The binder covers a surface of an MbtH protein from Sphingomonadales where a helix lies beside a short strand and the loop leading into it. Aromatic and aliphatic side chains offer nonpolar packing there, with arginines and glutamates among them.

Target sequence: MPDSITITKAPIGGRYVVTFEPRSISWPSLEFRAHGEAMRCAEARRQVHGWPIEDKTGEGRTNG

The starting design is a 90-residue minibinder that meets this surface with its first two helices and the loop between them.

Starting binder sequence: SREERRRRAVRELVLGIKDLVVTAKVMGDSEDSSEADKADFRRMIARHLRSNIERAERVLAGGLSPSDRRVLREALEQARAELAEVEAAQ

Modelled complex:
Amino acid sequence: MPDSITITKAPIGGRYVVTFEPRSISWPSLEFRAHGEAMRCAEARRQVHGWPIEDKTGEGRTNG
Amino acid sequence: SREERRRRAVRELVLGIKDLVVTAKVMGDSEDSSEADKADFRRMIARHLRSNIERAERVLAGGLSPSDRRVLREALEQARAELAEVEAAQ
């Protein structure tokens, strides 16, 4: 079962990817063109599941 | 064992569907997204909902305990309802 939510920036295309760790085909990564959209998605996922967000892009504020 | 893998698949599908349904509602209602971004998001979410629906249907066609079958059918109905809402927003 997942235990974290990560935001990364794809190496190709510049999209922001929101991923549960560990991965599964049942909870696919979601991709966004803007960091703000990715953060909103991650926050929604955290509200539902309670897992911490780790923003690995360095583009957002993280208080953990 | 095959039964343990099937029970795991049920748990993962139920979680994945719940995640997609709630994410779709939150992101679909955001006023901070452009119409182009929302359309892109709806295509992505619909693709993932269809994938999980298809996998859930295959798991249901196999052998499941009555409790696993009930839980997965409930999740499947939620996924189908959300997919219909996403497609109607086109």
């Amino acid at each position: 079962m997942p235990d974290s939510i990560t935001i990364t920036k794809a190496p190709i295309g510049g999209r922001y990817v929101v991923t549960f760790e560990p991965r599964s085909i049942s909870w696919p990564s979601l991709e966004f063109r803007a960091h703000g959209e990715a953060m909103r998605c991650a926050e929604a996922r955290r509200q539902v599941h309670g897992w911490p967000i780790e923003d690995k892009t360095g583009e957002g504020r993280t208080n953990g | 064992s095959r039964e343990e893998r099937r029970r795991r698949a049920v748990r993962e599908l139920v979680l994945g569907i719940k995640d997609l349904v709630v994410t779709a509602k939150v992101m679909g209602d955001s006023e901070d997204s452009s119409e182009a971004d929302k359309a892109d998001f709806r295509r992505m979410i619909a693709r993932h909902l269809r994938s999980n629906i298809e996998r859930a249907e295959r798991v249901l066609a196999g052998g499941l305990s009555p409790s696993d079958r009930r839980v997965l059918r409930e999740a499947l109905e939620q996924a189908r309802a959300e997919l219909a809402e996403v497609e109607a927003a086109q």

None of these binders has been made or assayed, so all structures and binding effects are predictions. Each design introduces replacements into the reference, the best binder so far, and is compared with it. Replacements always refer to the binder, and target residues are identified as such.

## Design 1

The replacements p.Asp37Tyr and p.Arg55Lys, both in helix 2, are strongly disfavored by the calculation. Tyrosine removes a negative charge near target Glu37 and adds packing against target Phe32 and Arg33. However, Lys55 loses the arginine's hydrogen bond to target Ser26, and binder Ser30 and Asp32 release target Arg40. These polar losses may outweigh the new packing.

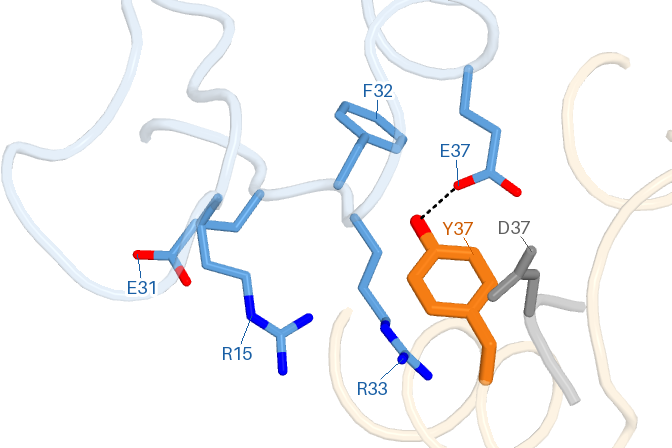
The site of p.Asp37Tyr, with the old side chain in gray, the new one in orange, and target residues including Phe32, Arg33 and Glu37 in blue. These views use one predicted model apiece and draw its polar contacts as dashes; some don't hold up in repeat predictions, and the text doesn't count them.

## Design 2

The calculation disfavors p.Phe41Pro combined with p.Asn52His. In helix 2, His52 keeps the hydrogen bond to the backbone of target Ser26 and adds packing on target Pro28, while Pro41 still touches target Phe32. Proline lacks the amide hydrogen that a helix needs, so backbone strain is a plausible cost.

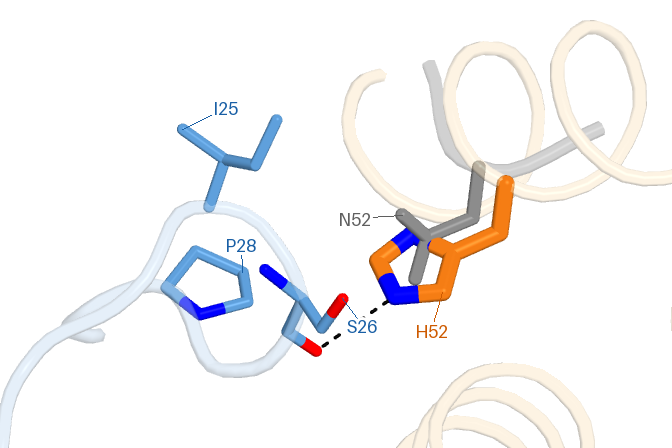
The replacement p.Asn52His beside target Ile25, Ser26 and Pro28.

## Design 3

Pairing p.Lys18Leu in helix 1 with p.Ser33Tyr in the loop is strongly disfavored. In the reference, Lys18 rests against target Val48 and Ser33 hydrogen-bonds to target Arg40. The new binder cannot be placed reliably on the target, so its contacts offer no explanation.

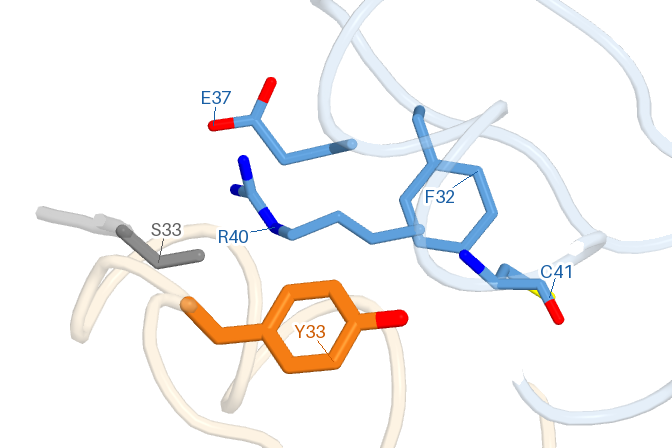
The site of p.Ser33Tyr, with target Phe32, Glu37, Arg40 and Cys41.

## Design 4

With p.Met44Lys and p.Arg55Glu in helix 2, the design is disfavored. Met44 lies across target Leu30, Glu31 and Phe32, whereas lysine gives up that packing and brings a positive charge near target Arg15. Glu55 loses the hydrogen bond to target Ser26 and finds no lasting partner. Repulsion and lost contacts probably both contribute.

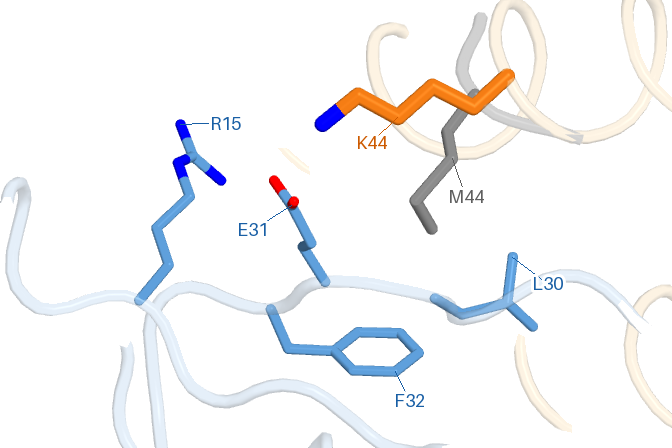
The replacement p.Met44Lys near target Arg15, Leu30, Glu31 and Phe32.

## Design 5

The calculation favors p.Asp32Glu together with p.Met44Gln. In the loop, the longer Glu32 keeps the salt bridge to target Arg40 and also packs against it, although binder Ser30 and Ser33 lose their hydrogen bonds to that arginine. Gln44 trades some of methionine's packing for a hydrogen bond to the backbone of target Glu31, and binder His48 gains one to the backbone of target Ser29. Pairing with these backbone groups may account for part of the gain. Both replacements enter the new reference.

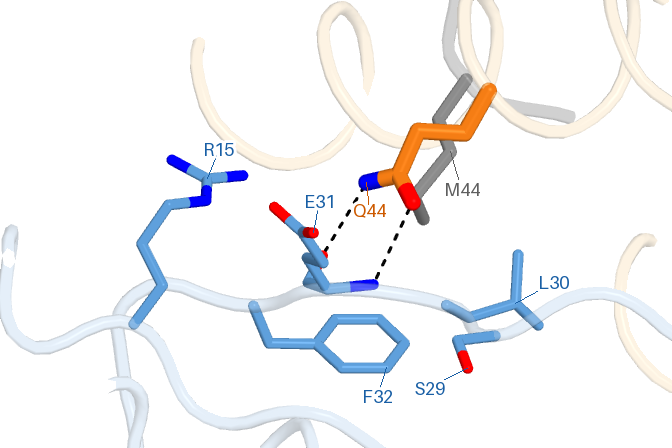
The replacement p.Met44Gln alongside target Arg15 and Ser29 through Phe32.

## Design 6

The combination of p.Leu13His and p.Phe41Tyr is disfavored. Position 13 in helix 1 still only grazes target Ser26, and the ring at 41 still meets target Phe32. The cost may be indirect, since binder Glu12 loses its hydrogen bond to target Ser24 and binder Asp37 loses the salt bridge it makes to target Arg33 in the reference.

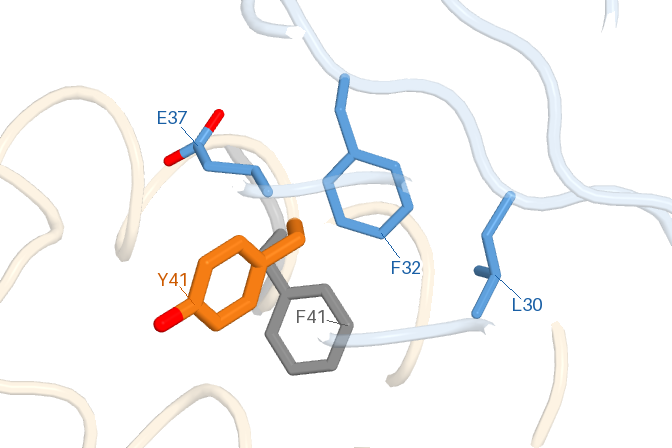
The site of p.Phe41Tyr, with target Leu30, Phe32 and Glu37.

## Design 7

Introducing p.Asp19Glu and p.Phe41Gly gives a disfavored design. Glu19 in helix 1 retains the salt bridge to target Arg45 and the hydrogen bond to target His49, but no longer packs against target Phe20. Glycine abandons the contact with target Phe32 and tends to loosen helices. Either change could be responsible.

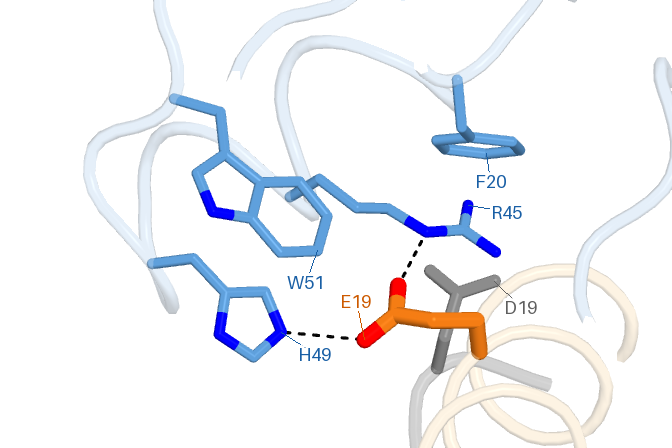
The replacement p.Asp19Glu among target Phe20, Arg45, His49 and Trp51.

## Design 8

The calculation is essentially indifferent to p.Asp19Ala with the reversion p.Gln44Met, and the reference stands. Alanine still touches target Arg45 but forfeits aspartate's polar bonds, while binder Thr23 picks up a hydrogen bond to that arginine. Met44 exchanges the backbone hydrogen bond for broader packing along the target strand. The lost polar contacts appear replaceable, though opposing effects could be cancelling.

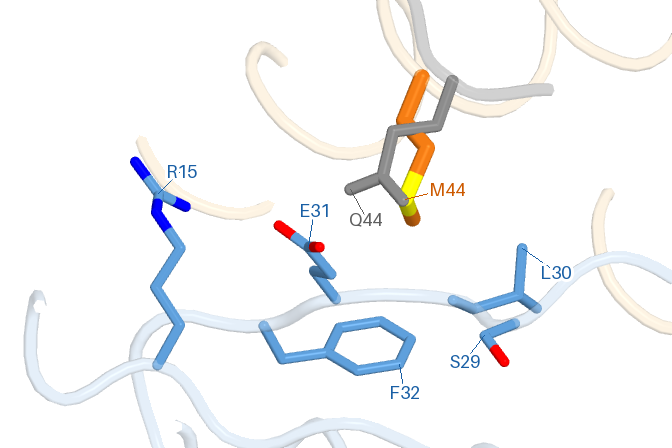
The replacement p.Gln44Met beside target Arg15 and Ser29 through Phe32.

## Design 9

Together, p.Leu13Glu and p.Asp37Met are disfavored. Glu13 gains a hydrogen bond to target Ser26, while binder Arg55 shifts from that serine to the backbone of target Ile25. Met37 stays against target Glu37 but cannot form aspartate's salt bridge to target Arg33. As in design 1, removing the apparent charge conflict fails to yield a net gain.

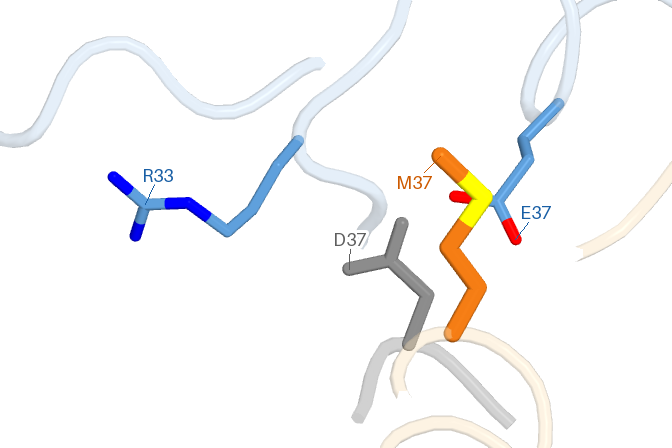
The site of p.Asp37Met, with target Arg33 and Glu37.

## Design 10

The helix 1 replacements p.Glu12Lys and p.Val26Ala are neither favored nor disfavored, and are not retained. Lys12 loses the hydrogen bond to target Ser24 but still lies against target Trp27, and Ala26 scarcely reaches target Ala44. These losses may be minor, or offset by new contacts such as binder Gln44 with target Leu30.

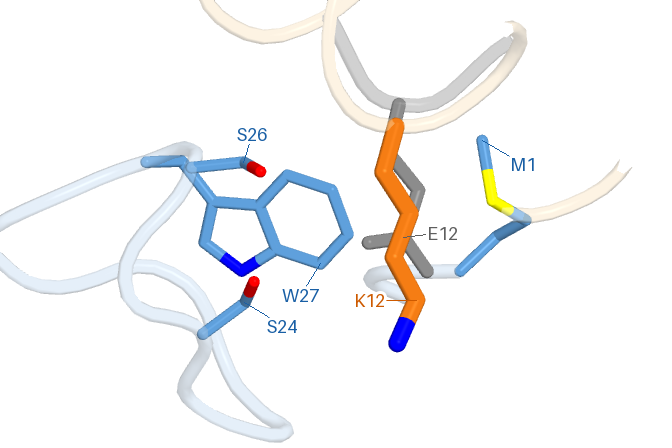
The replacement p.Glu12Lys near target Met1, Ser24, Ser26 and Trp27.

## Design 11

The calculation disfavors p.Leu15Tyr with p.Asn52His. Leu15 in helix 1 fits among target Met1, Trp27, His49 and Trp51, but tyrosine keeps only the methionine and Trp27 contacts, perhaps because its ring suits the space poorly. His52 again adds packing on target Ser26 and Pro28. Both designs containing it are disfavored, so it may carry a cost of its own.

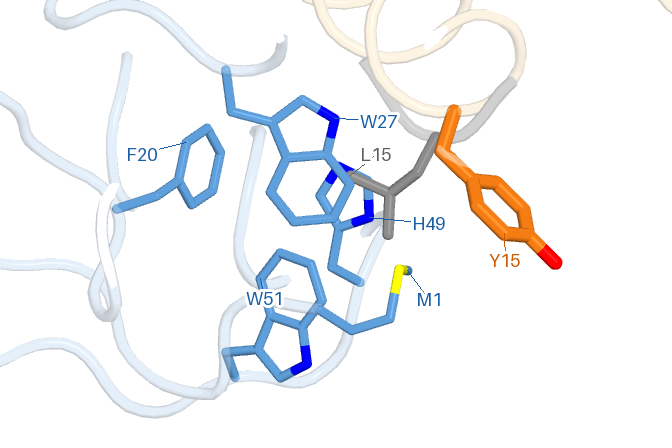
The replacement p.Leu15Tyr among target Met1, Phe20, Trp27, His49 and Trp51.

## Design 12

Combining p.Glu32Trp and p.Asp37Glu makes little difference to the calculation, so the reference is unchanged. Trp32 gives up the salt bridge to target Arg40 and settles against target Phe32 and Glu37. The binder's new Glu37 packs against target Arg33 without a salt bridge and remains near the like-charged target Glu37. Added packing plausibly balances the lost charge pairing.

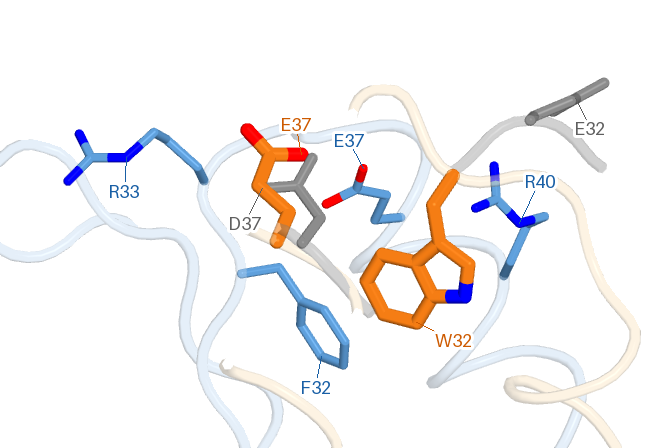
The replacements p.Asp37Glu and p.Glu32Trp, with target Phe32, Arg33, Glu37 and Arg40.

## Design 13

A design carrying p.Lys18Trp and p.Met27Tyr in helix 1 is disfavored. Trp18 loses lysine's contact with target Val48. Tyr27 hydrogen-bonds to the backbone of target Arg40 and Cys41, but surrenders methionine's packing on target Phe32 and Glu37. Flexible chains may follow this surface better than rigid rings do.

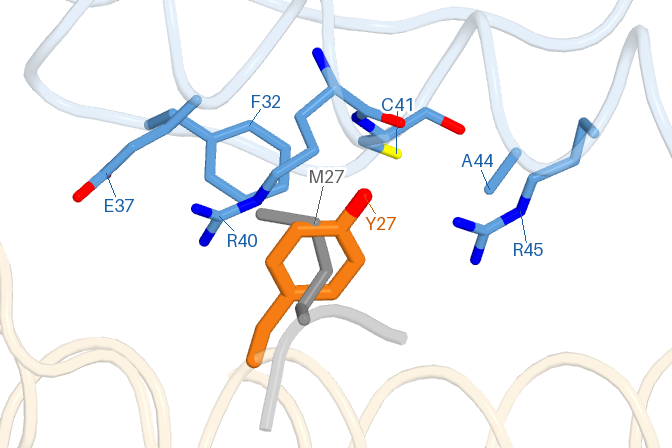
The site of p.Met27Tyr, with target residues including Phe32, Glu37, Arg40 and Cys41.

## Design 14

The replacements p.Gly16Ile and p.Asp40Glu are strongly favored by the calculation. Gly16 in helix 1 hardly reaches the target, whereas isoleucine packs against target Ser26, Trp27 and Pro28. It probably fills a gap with nonpolar surface, and replacing glycine may also steady the helix. Nearby, binder Leu20 gains contact with target Pro28 and binder Glu12 moves its hydrogen bond to target Trp27, although binder Leu15 leaves target His49 and Trp51.

In helix 2, Glu40 keeps aspartate's salt bridge to target Arg15 and also reaches target Arg33. This design becomes the reference.

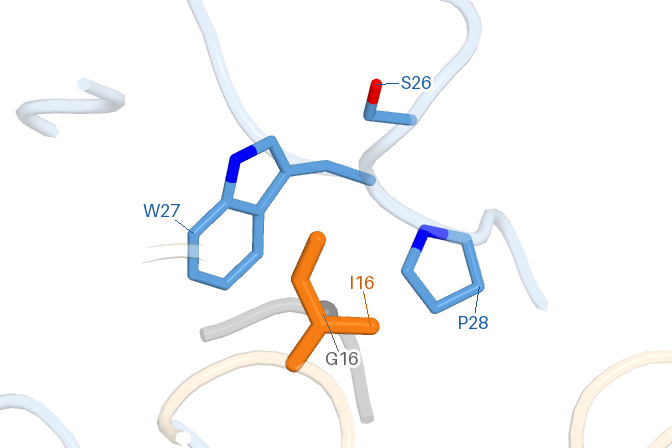
The replacement p.Gly16Ile beside target Ser26, Trp27 and Pro28.

## Design 15

The calculation strongly disfavors p.Leu15Ile with p.Thr23Gln, both in helix 1. Ile15 touches the same target residues as leucine, and Gln23 turns a marginal contact into packing on target Cys41 and Arg45, with a hydrogen bond to the latter. Elsewhere, binder Glu12 leaves target Trp27 and binder Asp19 leaves target Phe20. The helix may be seated differently, but the contacts do not explain so large a penalty.

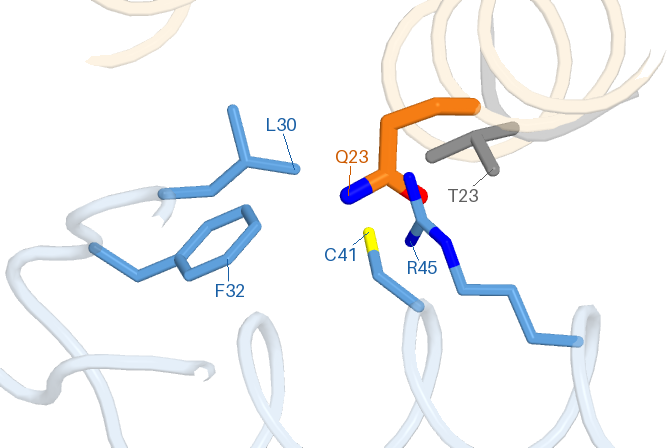
The replacement p.Thr23Gln near target Leu30, Phe32, Cys41 and Arg45.

## Design 16

With p.Leu20Thr and p.Glu40Ala, the result is about level with the reference, which is kept. Thr20 loses the contact with target Pro28, and Ala40 loses the salt bridges to target Arg15 and Arg33, though binder Asp37 now pairs with the latter. This tolerance suggests that Ile16 supplies much of the gain in design 14, although no design tests it alone.

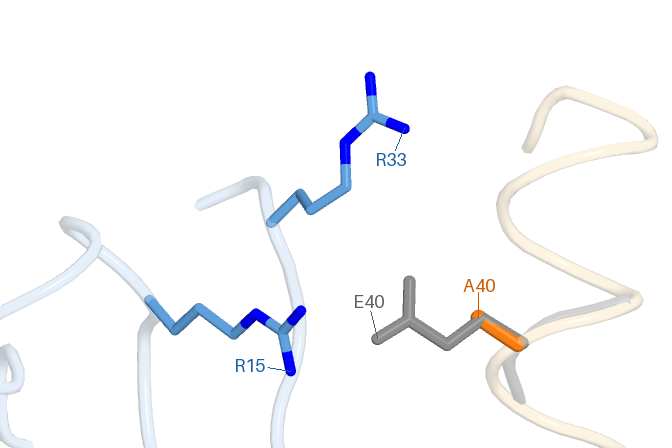
The site of p.Glu40Ala, with target Arg15 and Arg33.

## What the predictions favor

The best binder overall is design 14, strongly favored over the start. It carries p.Gly16Ile, p.Asp32Glu, p.Asp40Glu and p.Met44Gln.

Final binder sequence: SREERRRRAVRELVLIIKDLVVTAKVMGDSEESSEADKAEFRRQIARHLRSNIERAERVLAGGLSPSDRRVLREALEQARAELAEVEAAQ

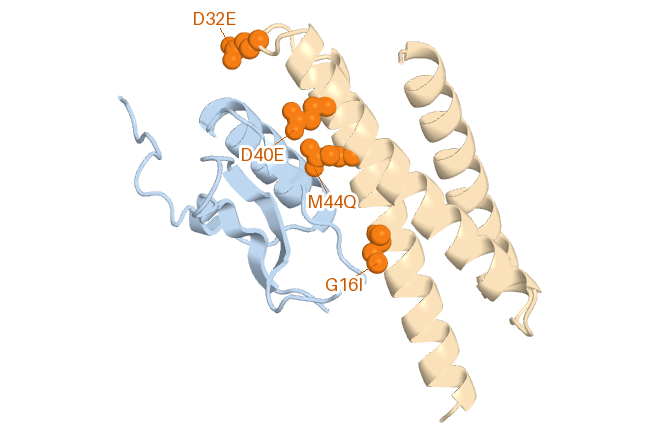
The final complex, with the target in pale blue, the binder in pale orange, and side chains that differ from the start as orange spheres.

The predictions favor a closely fitted nonpolar center. On helix 1, this means isoleucine at 16 against the target loop from Ser26 to Pro28, leucine at 15 beside target Met1 and Trp27, and flexible methionine at 27 between target Phe32 and the target helix. Binder Lys18, Val22 and Val26 cover that helix, while binder Phe41 and Ile45 meet target Phe32 and Leu30.

Around this center, the preferred design places glutamate at 32 near target Arg40, glutamate at 40 near target Arg15 and Arg33, and aspartate at 19 near target Arg45 and His49. These charge pairs appear negotiable when other contacts compensate. Position 44 accepts glutamine for backbone hydrogen bonding or methionine for packing, and designs fare best with an acid at 37 and arginine at 55.

Because replacements come in pairs, individual warnings remain inferences. The predictions argue against proline, glycine or even tyrosine at 41, lysine at 44 near target Arg15, histidine at 52, and large aromatic rings at 15, 18, 27 or 33. An added hydrogen bond or packing contact does not ensure better predicted binding, especially when existing contacts are displaced.